The target was putative caspase recruitment domain-containing protein 17P.

Target sequence: MADKVLKEKRKQFIRSVGEGTINGLLGELLETRVLSQEEIEIVKCENATVMDKARALLDSVIRKGAPACQICITYICEEDSHLAGTLGLSAGPTSGNHLTTQDSQIVLPS

Starting nanobody, numbered sequentially along the chain: DVQLVESGGGLVQPGGSLRLSCAASGFPLKYFLNGWFRQAPGKEREFIGAISFKRGSTYYAVSEKGRFTISRDNSKNTLYLQMNSLRPEDTAVYYCAAGNYGDGPPDSREVYDYWGQGTLVTVSS

Computed backbone of the complex, before any changes:
């Protein structure tokens, strides 16, 4: 599912993403071990333009599978709300009468 | 690769409390929608509630209002369901799940791509 979403949004992601979000995504993907340090360096060093870096990043993540793609979607939704809006990514479910919402979570030091 | 394992089920008396755990491996839960479902004998799998991504917003089925609380410990990569004031009608196999609600509401089974094997809760005197 998440890999299908990124495939559908690929072109718009490449045209819209900024270098700050690319660097943040690369850091998140390294921390979660989706990409190795070597893979991060390939994206950064073998791609001259922001759009080329965006292509390399997204295609690498899509090849890693749906869980990796979900990490990217979640990062964009929470860290780059403008890009999330541009891509039409949901930040959460639509409210309904059959569901109640509470804004609660347990956040511990990482 | 991606695994969810429920635990904490068992036999409890009516009016009692129980806390279920769901340990995840292969992915950090905070990047997914995390949900709890249950299935009583002869019934369809029923949504209990969900907790979202890193922000942790919670969503509950109206029928479970006030008795059940969902929480997540990101450092242990574990999802919890606290159940209070248990009734015989709560007897079921309880499942945790992980998914993405971008294509649907959190109470739809279709938004969940990964499921645990379940833990049995029996409420009887």
């Amino acid at each position: 599912m998440a890999d299908k979403v990124l495939k559908e949004k690929r072109k718009q992601f490449i045209r819209s993403v900024g270098e700050g979000t690319i660097n943040g995504l690369l850091g998140e993907l390294l921390e979660t071990r989706v990409l190795s340090q070597e893979e991060i360096e390939i994206v950064k060093c073998e791609n001259a333009t922001v759009m080329d870096k965006a292509r390399a990043l997204l295609d690498s993540v899509i090849r890693k599978g749906a869980p990796a793609c979900q990490i990217c979607i979640t990062y964009i939704c929470e860290e780059d709300s403008h890009l999330a809006g541009t891509l039409g990514l949901s930040a959460g479910p639509t409210s309904g009468n059959h569901l109640t919402t509470q804004d609660s979570q347990i956040v511990l030091p990482s | 690769d991606v695994q969810l394992v429920e635990s904490g089920g068992g036999l409890v008396q009516p009016g009692g409390s129980l806390r279920l755990s769901c340990a995840a491996s292969g992915f950090p839960l905070k990047y997914f929608l995390n949900g709890w479902f249950r299935q009583a004998p002869g019934k369809e799998r029923e949504f209990i509630g969900a907790i979202s991504f890193k922000r942790g917003s919670t969503y509950y089925a109206v029928s479970e209002k006030g008795r059940f609380t969902i929480s997540r410990d990101n450092s242990k990569n574990t999802l919890y369901l606290q159940m209070n004031s248990l009734r015989p009608e709560d007897t079921a196999v309880y499942y945790c799940a992980a998914g993405n609600y971008g294509d649907g509401p959190p109470d739809s089974r279709e938004v969940y791509d990964y499921w645990g094997q379940g833990t049995l809760v029996t409420v009887s005197s």

All structures and binding outcomes described here were predicted by computation, not measured.

The first trial put lysine in place of the binder's Tyr31, in CDR1, and isoleucine in place of Arg55, in CDR2. In silico, affinity declined sharply relative to the starting design, which remained the baseline. Tyr31 had hydrogen-bonded to the target's Glu28 and rested against Glu28, Thr32, Ile71 and Thr74, while the backbone of Arg55 had bonded to the target's Glu78. The variant could not be placed reliably on the target. Lysine might seem a natural partner for a glutamate, but a flexible chain probably could not fill the space of a ring, and the isoleucine may have added to the damage.

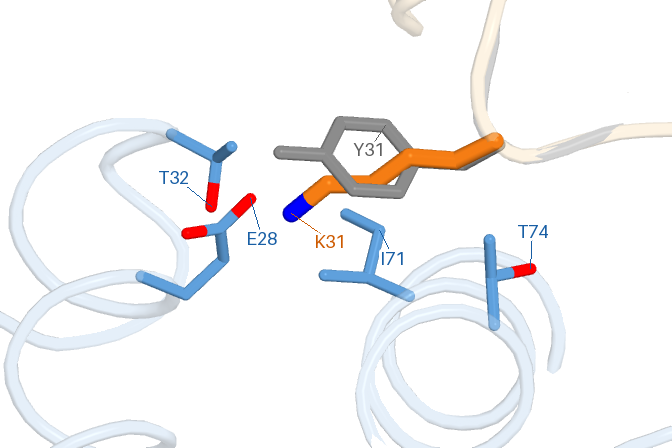
Lysine (orange) in place of Tyr31 (gray), laid onto the earlier pose beside the target's Glu28, Thr32, Ile71 and Thr74 (blue). The close-ups each come from a single predicted structure, whose polar contacts are dashed; the text goes by what most predictions agree on, which may be fewer bonds.

The second trial put valine in place of Tyr31 and asparagine in place of Ser57, in CDR2. As a result, some predicted affinity was lost, and the baseline stood. Ser57 had only grazed the target's Gln102, Asp103 and Ser104. No dependable pose emerged, but valine was the likelier cause, since it lacks both the reach and the hydroxyl of tyrosine.

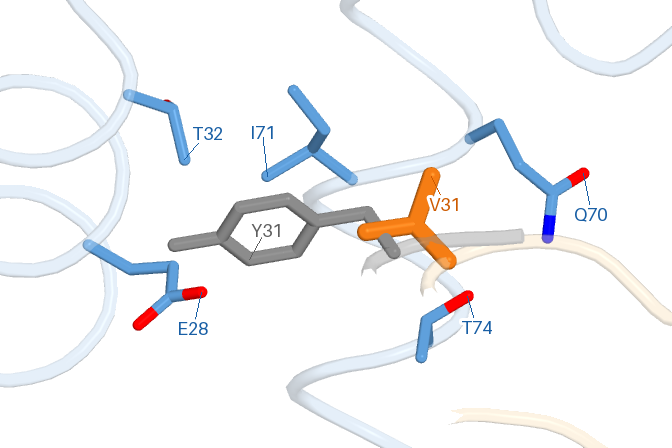
Valine in place of Tyr31, with the target's Glu28, Thr32, Gln70, Ile71 and Thr74.

The third trial paired valine in place of Phe32, in CDR1, with threonine in place of Tyr101, in CDR3. In predicted binding, the advantage went to the baseline. Phe32 had lain against the target's helical Pro67 and Gln70, and Tyr101 against the target loop running through Ala91, Gly92 and Pro93. Short, branched side chains presumably covered these surfaces less well, although the variant's pose was too uncertain to show it.

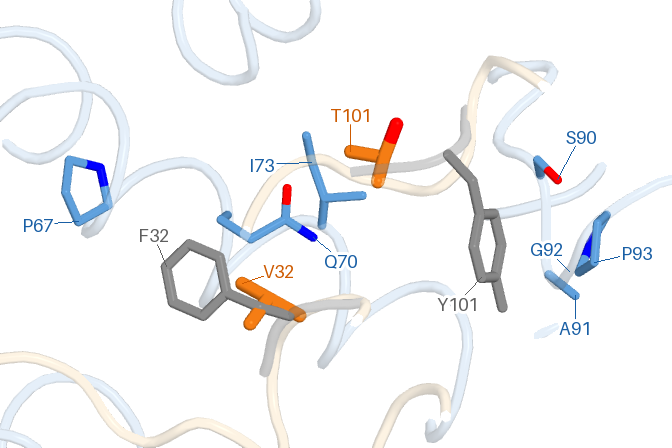
Threonine in place of Tyr101 and valine in place of Phe32, laid onto the earlier pose near the target's Pro67, Gln70, Ala91 and Pro93.

The fourth trial put phenylalanine in place of Tyr59, in CDR2, and glutamate in place of Asp103, in CDR3. This variant was predicted to engage the target about as strongly as the baseline did, and it was not carried forward. Phe59 met the target's Pro93 and Thr101 just as tyrosine had, suggesting that the hydroxyl mattered little there. Glu103, like the aspartate, only brushed the target's Val5. A new contact between the binder's Tyr101 and the target's Cys77 brought no evident benefit.

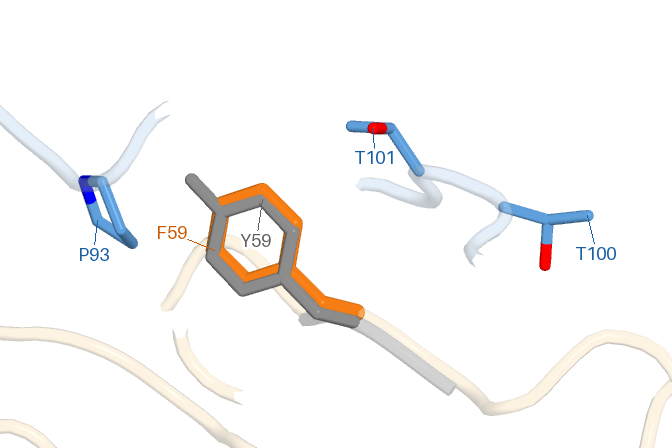
Phenylalanine in place of Tyr59, with the target's Pro93, Thr100 and Thr101.

The fifth trial changed neighbors in CDR3, with threonine in place of Gly102 and leucine in place of Asp103. In their presence, modelled binding appeared enhanced, and the variant became the baseline. Gly102 had scarcely reached the target's Ser90, whereas Thr102 had a side chain to set against the target's Leu89. Leu103 lightly touched the target's Met1 and Val5.

The pose also shifted. The binder's Tyr59 and Val62 gained contacts with the target's Leu99 and Val107, respectively, while its Phe47 left Leu99 and its Tyr60 left the target's Thr100 and Gln102. The added packing or the removal of a charge near nonpolar residues could have helped, but the trial did not separate them.

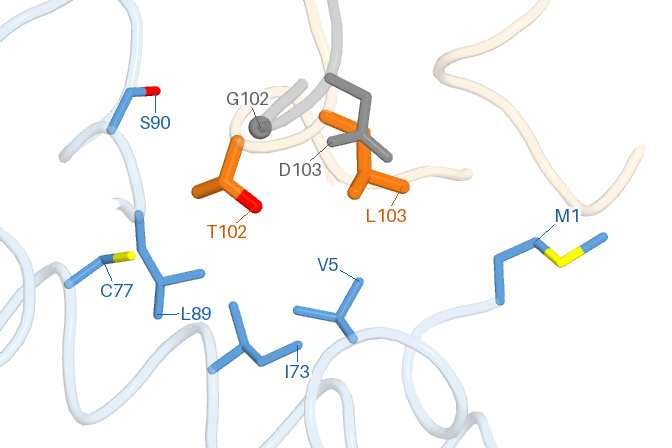
Threonine in place of Gly102 and leucine in place of Asp103, near the target's Met1, Val5, Leu89 and Ser90.

The sixth trial put proline in place of Phe53, in CDR2. Computed affinity improved over the baseline, and the proline was kept. Local contacts did not explain this, because Phe53 had pressed against the target's Thr74 and Glu78, which Pro53 hardly reached.

The binder had resettled, however. Its Pro28 met the target's Ile71, its Phe47 returned to the target's Leu99, and its Thr58 formed a backbone hydrogen bond with the target's Gln102. In exchange, its Lys54 and Tyr59 let go of the target's Glu78 and Leu99, respectively. Proline is compact and restricts the backbone, so it may have shaped CDR2 for a better overall fit.

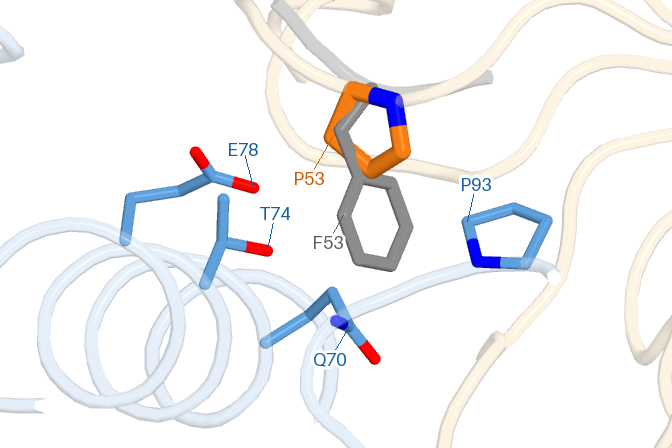
Proline in place of Phe53, with the target's Gln70, Thr74, Glu78 and Pro93.

The seventh trial put valine in place of both Leu103 and Tyr114, in CDR3. Much predicted affinity was lost as a result, and neither replacement was kept. Leu103 had only skimmed the target's Val5, while Tyr114 had leaned on the target's Met1. Aromatic rings pair well with methionine, so losing that ring was a plausible cause, but there was no reliable pose to check, and either valine could have contributed.

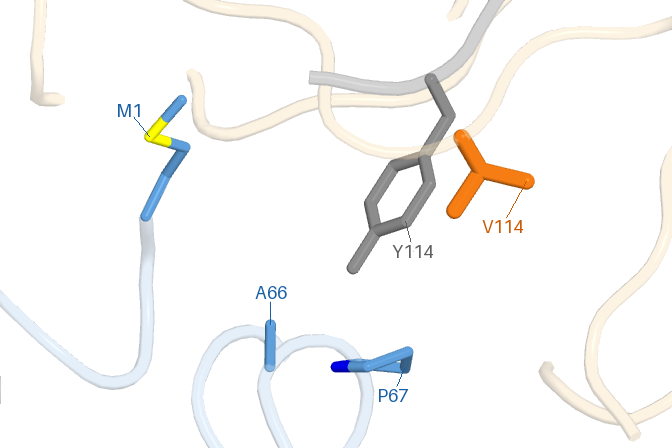
Valine in place of Tyr114, with the target's Met1, Ala66 and Pro67.

The eighth trial put alanine in place of Gly99 and leucine in place of Thr102, both in CDR3. The baseline held a large advantage in predicted binding and was retained. Gly99 had sat just within reach of the target's Gln70, and Thr102 against the target's Leu89. Both replacements added bulk, which may have crowded the site or bent the loop, though the variant found no convincing placement.

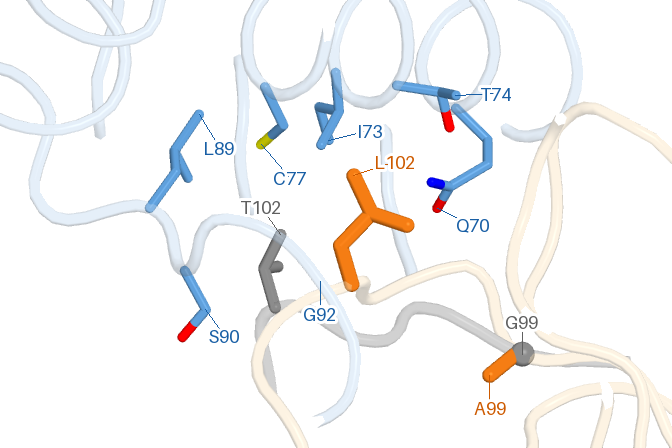
Leucine in place of Thr102 and alanine in place of Gly99, laid onto the earlier pose near the target's Gln70, Ile73, Cys77 and Leu89.

The ninth trial put asparagine in place of Phe32. The variant was predicted to engage the target less strongly than the baseline did, so phenylalanine stayed. Its ring had covered the target's Pro67 and Gln70, whereas Asn32 kept only a glancing contact with Gln70. The binder's Lys65 also parted from the target's Thr100. This single replacement supported the idea that the helix surface at Pro67 favored a broad nonpolar partner.

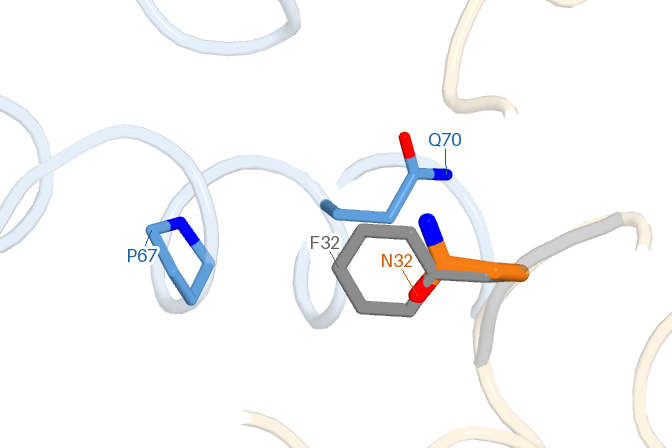
Asparagine in place of Phe32, with the target's Pro67 and Gln70.

The tenth trial put phenylalanine in place of Tyr31. With this replacement, modelled binding appeared diminished, and tyrosine was retained. Phe31 preserved the packing against the target's Glu28, Thr32, Ile71 and Thr74, along with the backbone bond to Thr74, but it could not hydrogen-bond to Glu28. The binder's Lys65 again lost its contact. The hydroxyl, apparently dispensable at binder position 59, seemed to matter here because it had an acceptor.

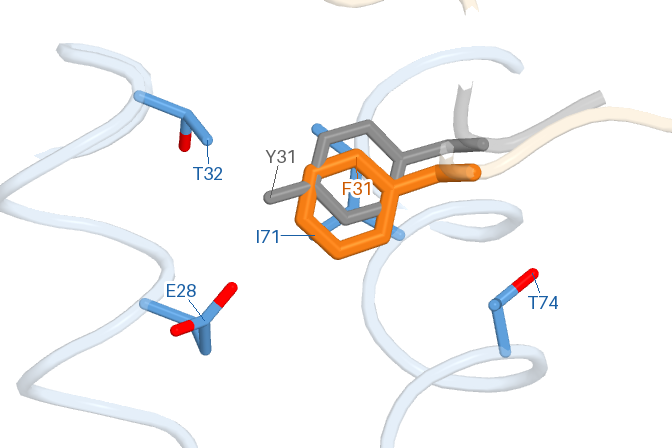
Phenylalanine in place of Tyr31, with the target's Glu28, Thr32, Ile71 and Thr74.

The eleventh trial put glycine in place of Leu103. The replacement cost predicted affinity and was set aside. Leucine's faint contact with the target's Val5 disappeared, and the binder's Asn100 and Lys65 came away from the target's Gln70 and Thr100, respectively. Since leucine had touched so little, the effect may have been indirect, with glycine loosening CDR3.

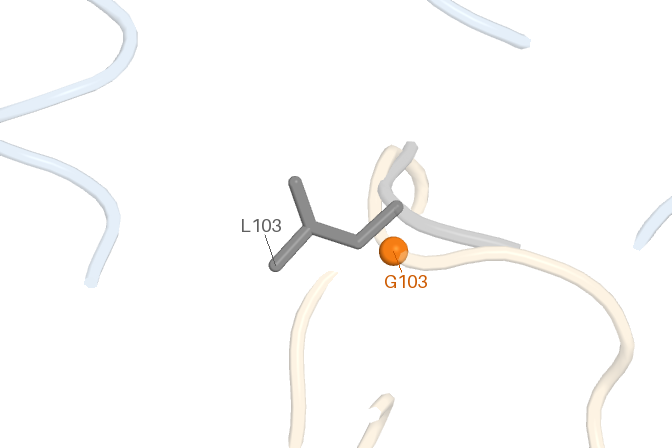
Glycine in place of Leu103, with the earlier binder laid onto the new pose.

The twelfth trial put histidine in place of Gly56, in CDR2, and isoleucine in place of Asp113, in CDR3. In silico, affinity fell far below that of the baseline, which stood. Gly56 had made no steady contact, while His56 brushed the target's Gln102 and Ser104. Ile113 lay against the target's Met1 as aspartate had, and the binder's Arg55 gained packing against the target's Glu78. These contacts did not account for the decline, though the CDR2 turn may have needed glycine's backbone freedom.

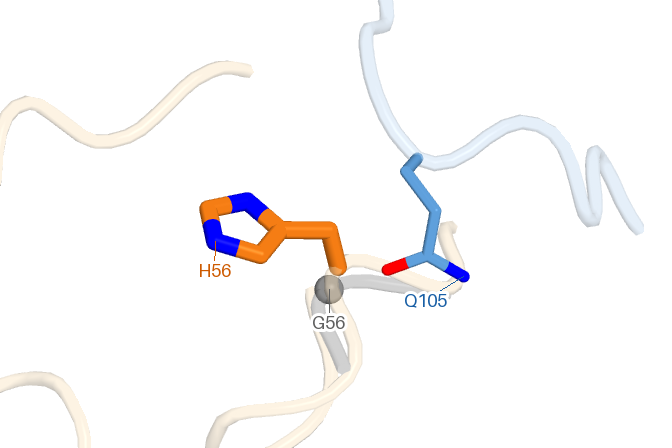
Histidine in place of Gly56, with the target's Gln105.

The thirteenth trial put leucine in place of Lys54, in CDR2, and alanine in place of Tyr101, in CDR3. The advantage in predicted binding went to the variant, which became the baseline. Lys54 had formed a salt bridge with the target's Glu28 and touched its Thr74. Leu54 gave up the bridge and nestled against both Thr74 and Glu78. Tyr101 had rested on the target's Cys77 and Ala91, whereas Ala101 only grazed Ala91 and Gly92.

The binder also lost the Thr58 backbone bond and the Lys65 contact, so neither looked essential. Leucine may have suited the carbon-rich parts of the target's helical side chains, and exposed salt bridges often contribute little, but neither replacement could be credited alone. The result also made Phe32 the likelier source of the third trial's loss.

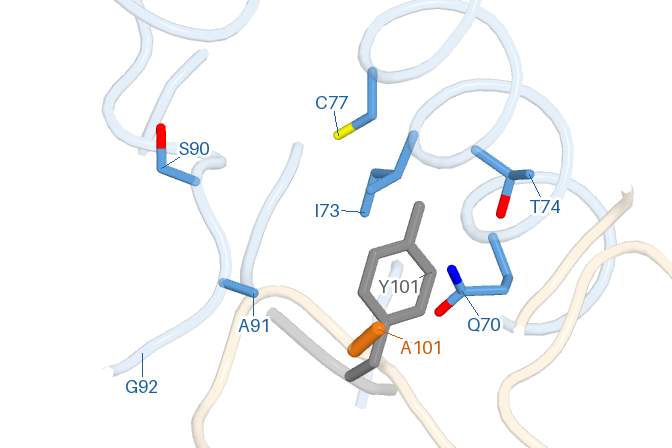
Alanine in place of Tyr101, near the target's Cys77, Ser90, Ala91 and Gly92.

The fourteenth trial put arginine in place of Tyr31 and phenylalanine in place of Thr102. The variant was predicted to engage the target far less strongly than the baseline did and was dropped. It yielded no trustworthy pose. Arginine could in principle pair with the target's Glu28, but it may have fitted poorly where tyrosine had met Thr32 and Ile71. Phenylalanine may also have been too large for threonine's spot beside the target's Leu89.

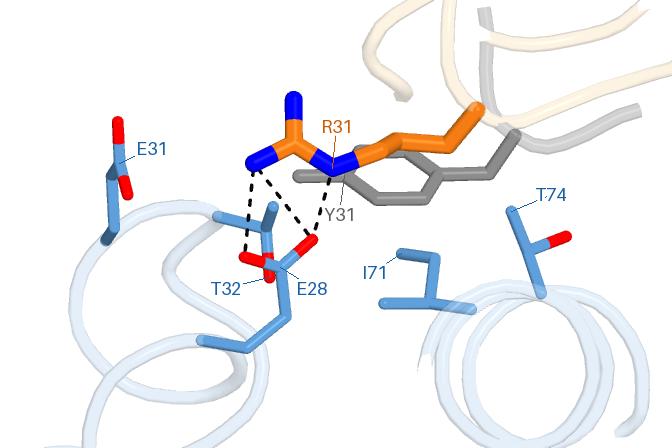
Arginine in place of Tyr31, with the target's Glu28, Glu31, Thr32, Ile71 and Thr74.

The fifteenth trial put leucine in place of both Tyr31 and Thr102. In their presence, computed binding appeared greatly diminished, and the baseline was unchanged. The pose was again unresolved. Leucine could not supply tyrosine's hydrogen bond to the target's Glu28, and it would have brought more bulk than threonine to the target's Leu89. Every enlargement of Thr102 had fared badly, though always alongside another replacement.

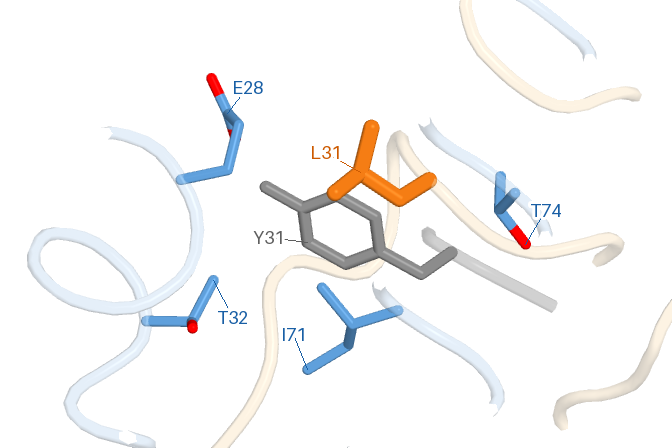
Leucine in place of Tyr31, with the target's Glu28, Thr32, Ile71 and Thr74.

The sixteenth trial put threonine in place of Ser57 and glutamine in place of Gly99. Modelled affinity declined steeply relative to the baseline, and both were discarded. Binder position 57 had no steady contact before or after, and Gln99, like glycine, scarcely met the target's Gln70. The pose shifted, however, separating the binder's Asn100 from that Gln70 and its Tyr114 from the target's Met1. Together with the eighth trial, this suggested that a side chain at position 99 disturbed CDR3.

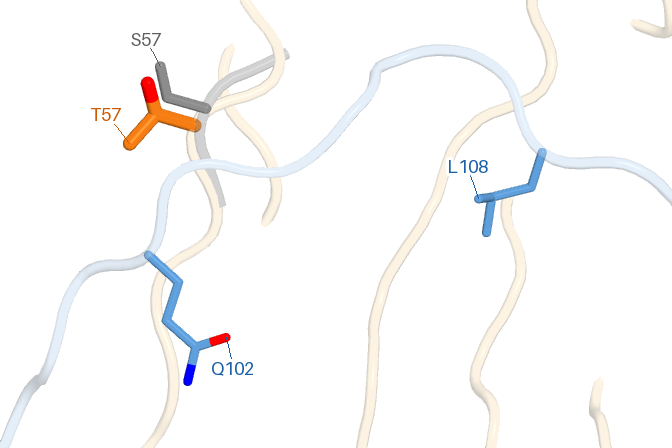
Threonine in place of Ser57, with the target's Gln102 and Leu108.

The best design overall came from the thirteenth trial and carried Pro53, Leu54, Ala101, Thr102 and Leu103. It was predicted to bind far better than the starting design, with a confidently modelled interface.

Its sequence: DVQLVESGGGLVQPGGSLRLSCAASGFPLKYFLNGWFRQAPGKEREFIGAISPLRGSTYYAVSEKGRFTISRDNSKNTLYLQMNSLRPEDTAVYYCAAGNATLGPPDSREVYDYWGQGTLVTVSS

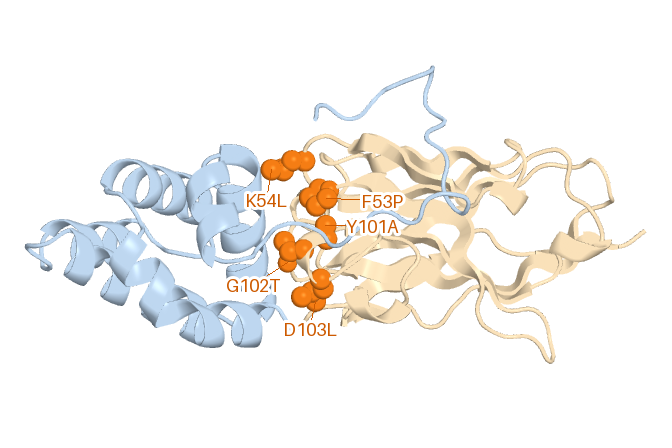
The whole final complex, with the target in pale blue, the binder in pale orange and the side chains that differ from the start as orange spheres.

For this target, the predictions favored an aromatic pair in CDR1. Position 31 called for tyrosine, with its ring against the target's Thr32, Ile71 and Thr74 and its hydroxyl bonded to Glu28, and position 32 for phenylalanine over the target's Pro67 and Gln70. In CDR2 they favored proline at 53, followed in the best design by Leu54 against the target's Thr74 and Glu78, and by Arg55 in a salt bridge with that Glu78. The binder's Phe47, Tyr60, Val62, Pro106 and Asp107 held the target loop around Leu99, although none was varied.

In CDR3, the predictions favored a modest side chain such as threonine at 102 beside the target's Leu89, leucine at 103 and tyrosine at 114 against the target's Met1, while position 101 did not need a ring. Most of that evidence came from paired replacements. The changes to avoid were replacing Tyr31, even with a charge complementary to the target's Glu28, shrinking Phe32 or Leu103 and, less certainly, enlarging Thr102 or adding side chains at Gly56 and Gly99.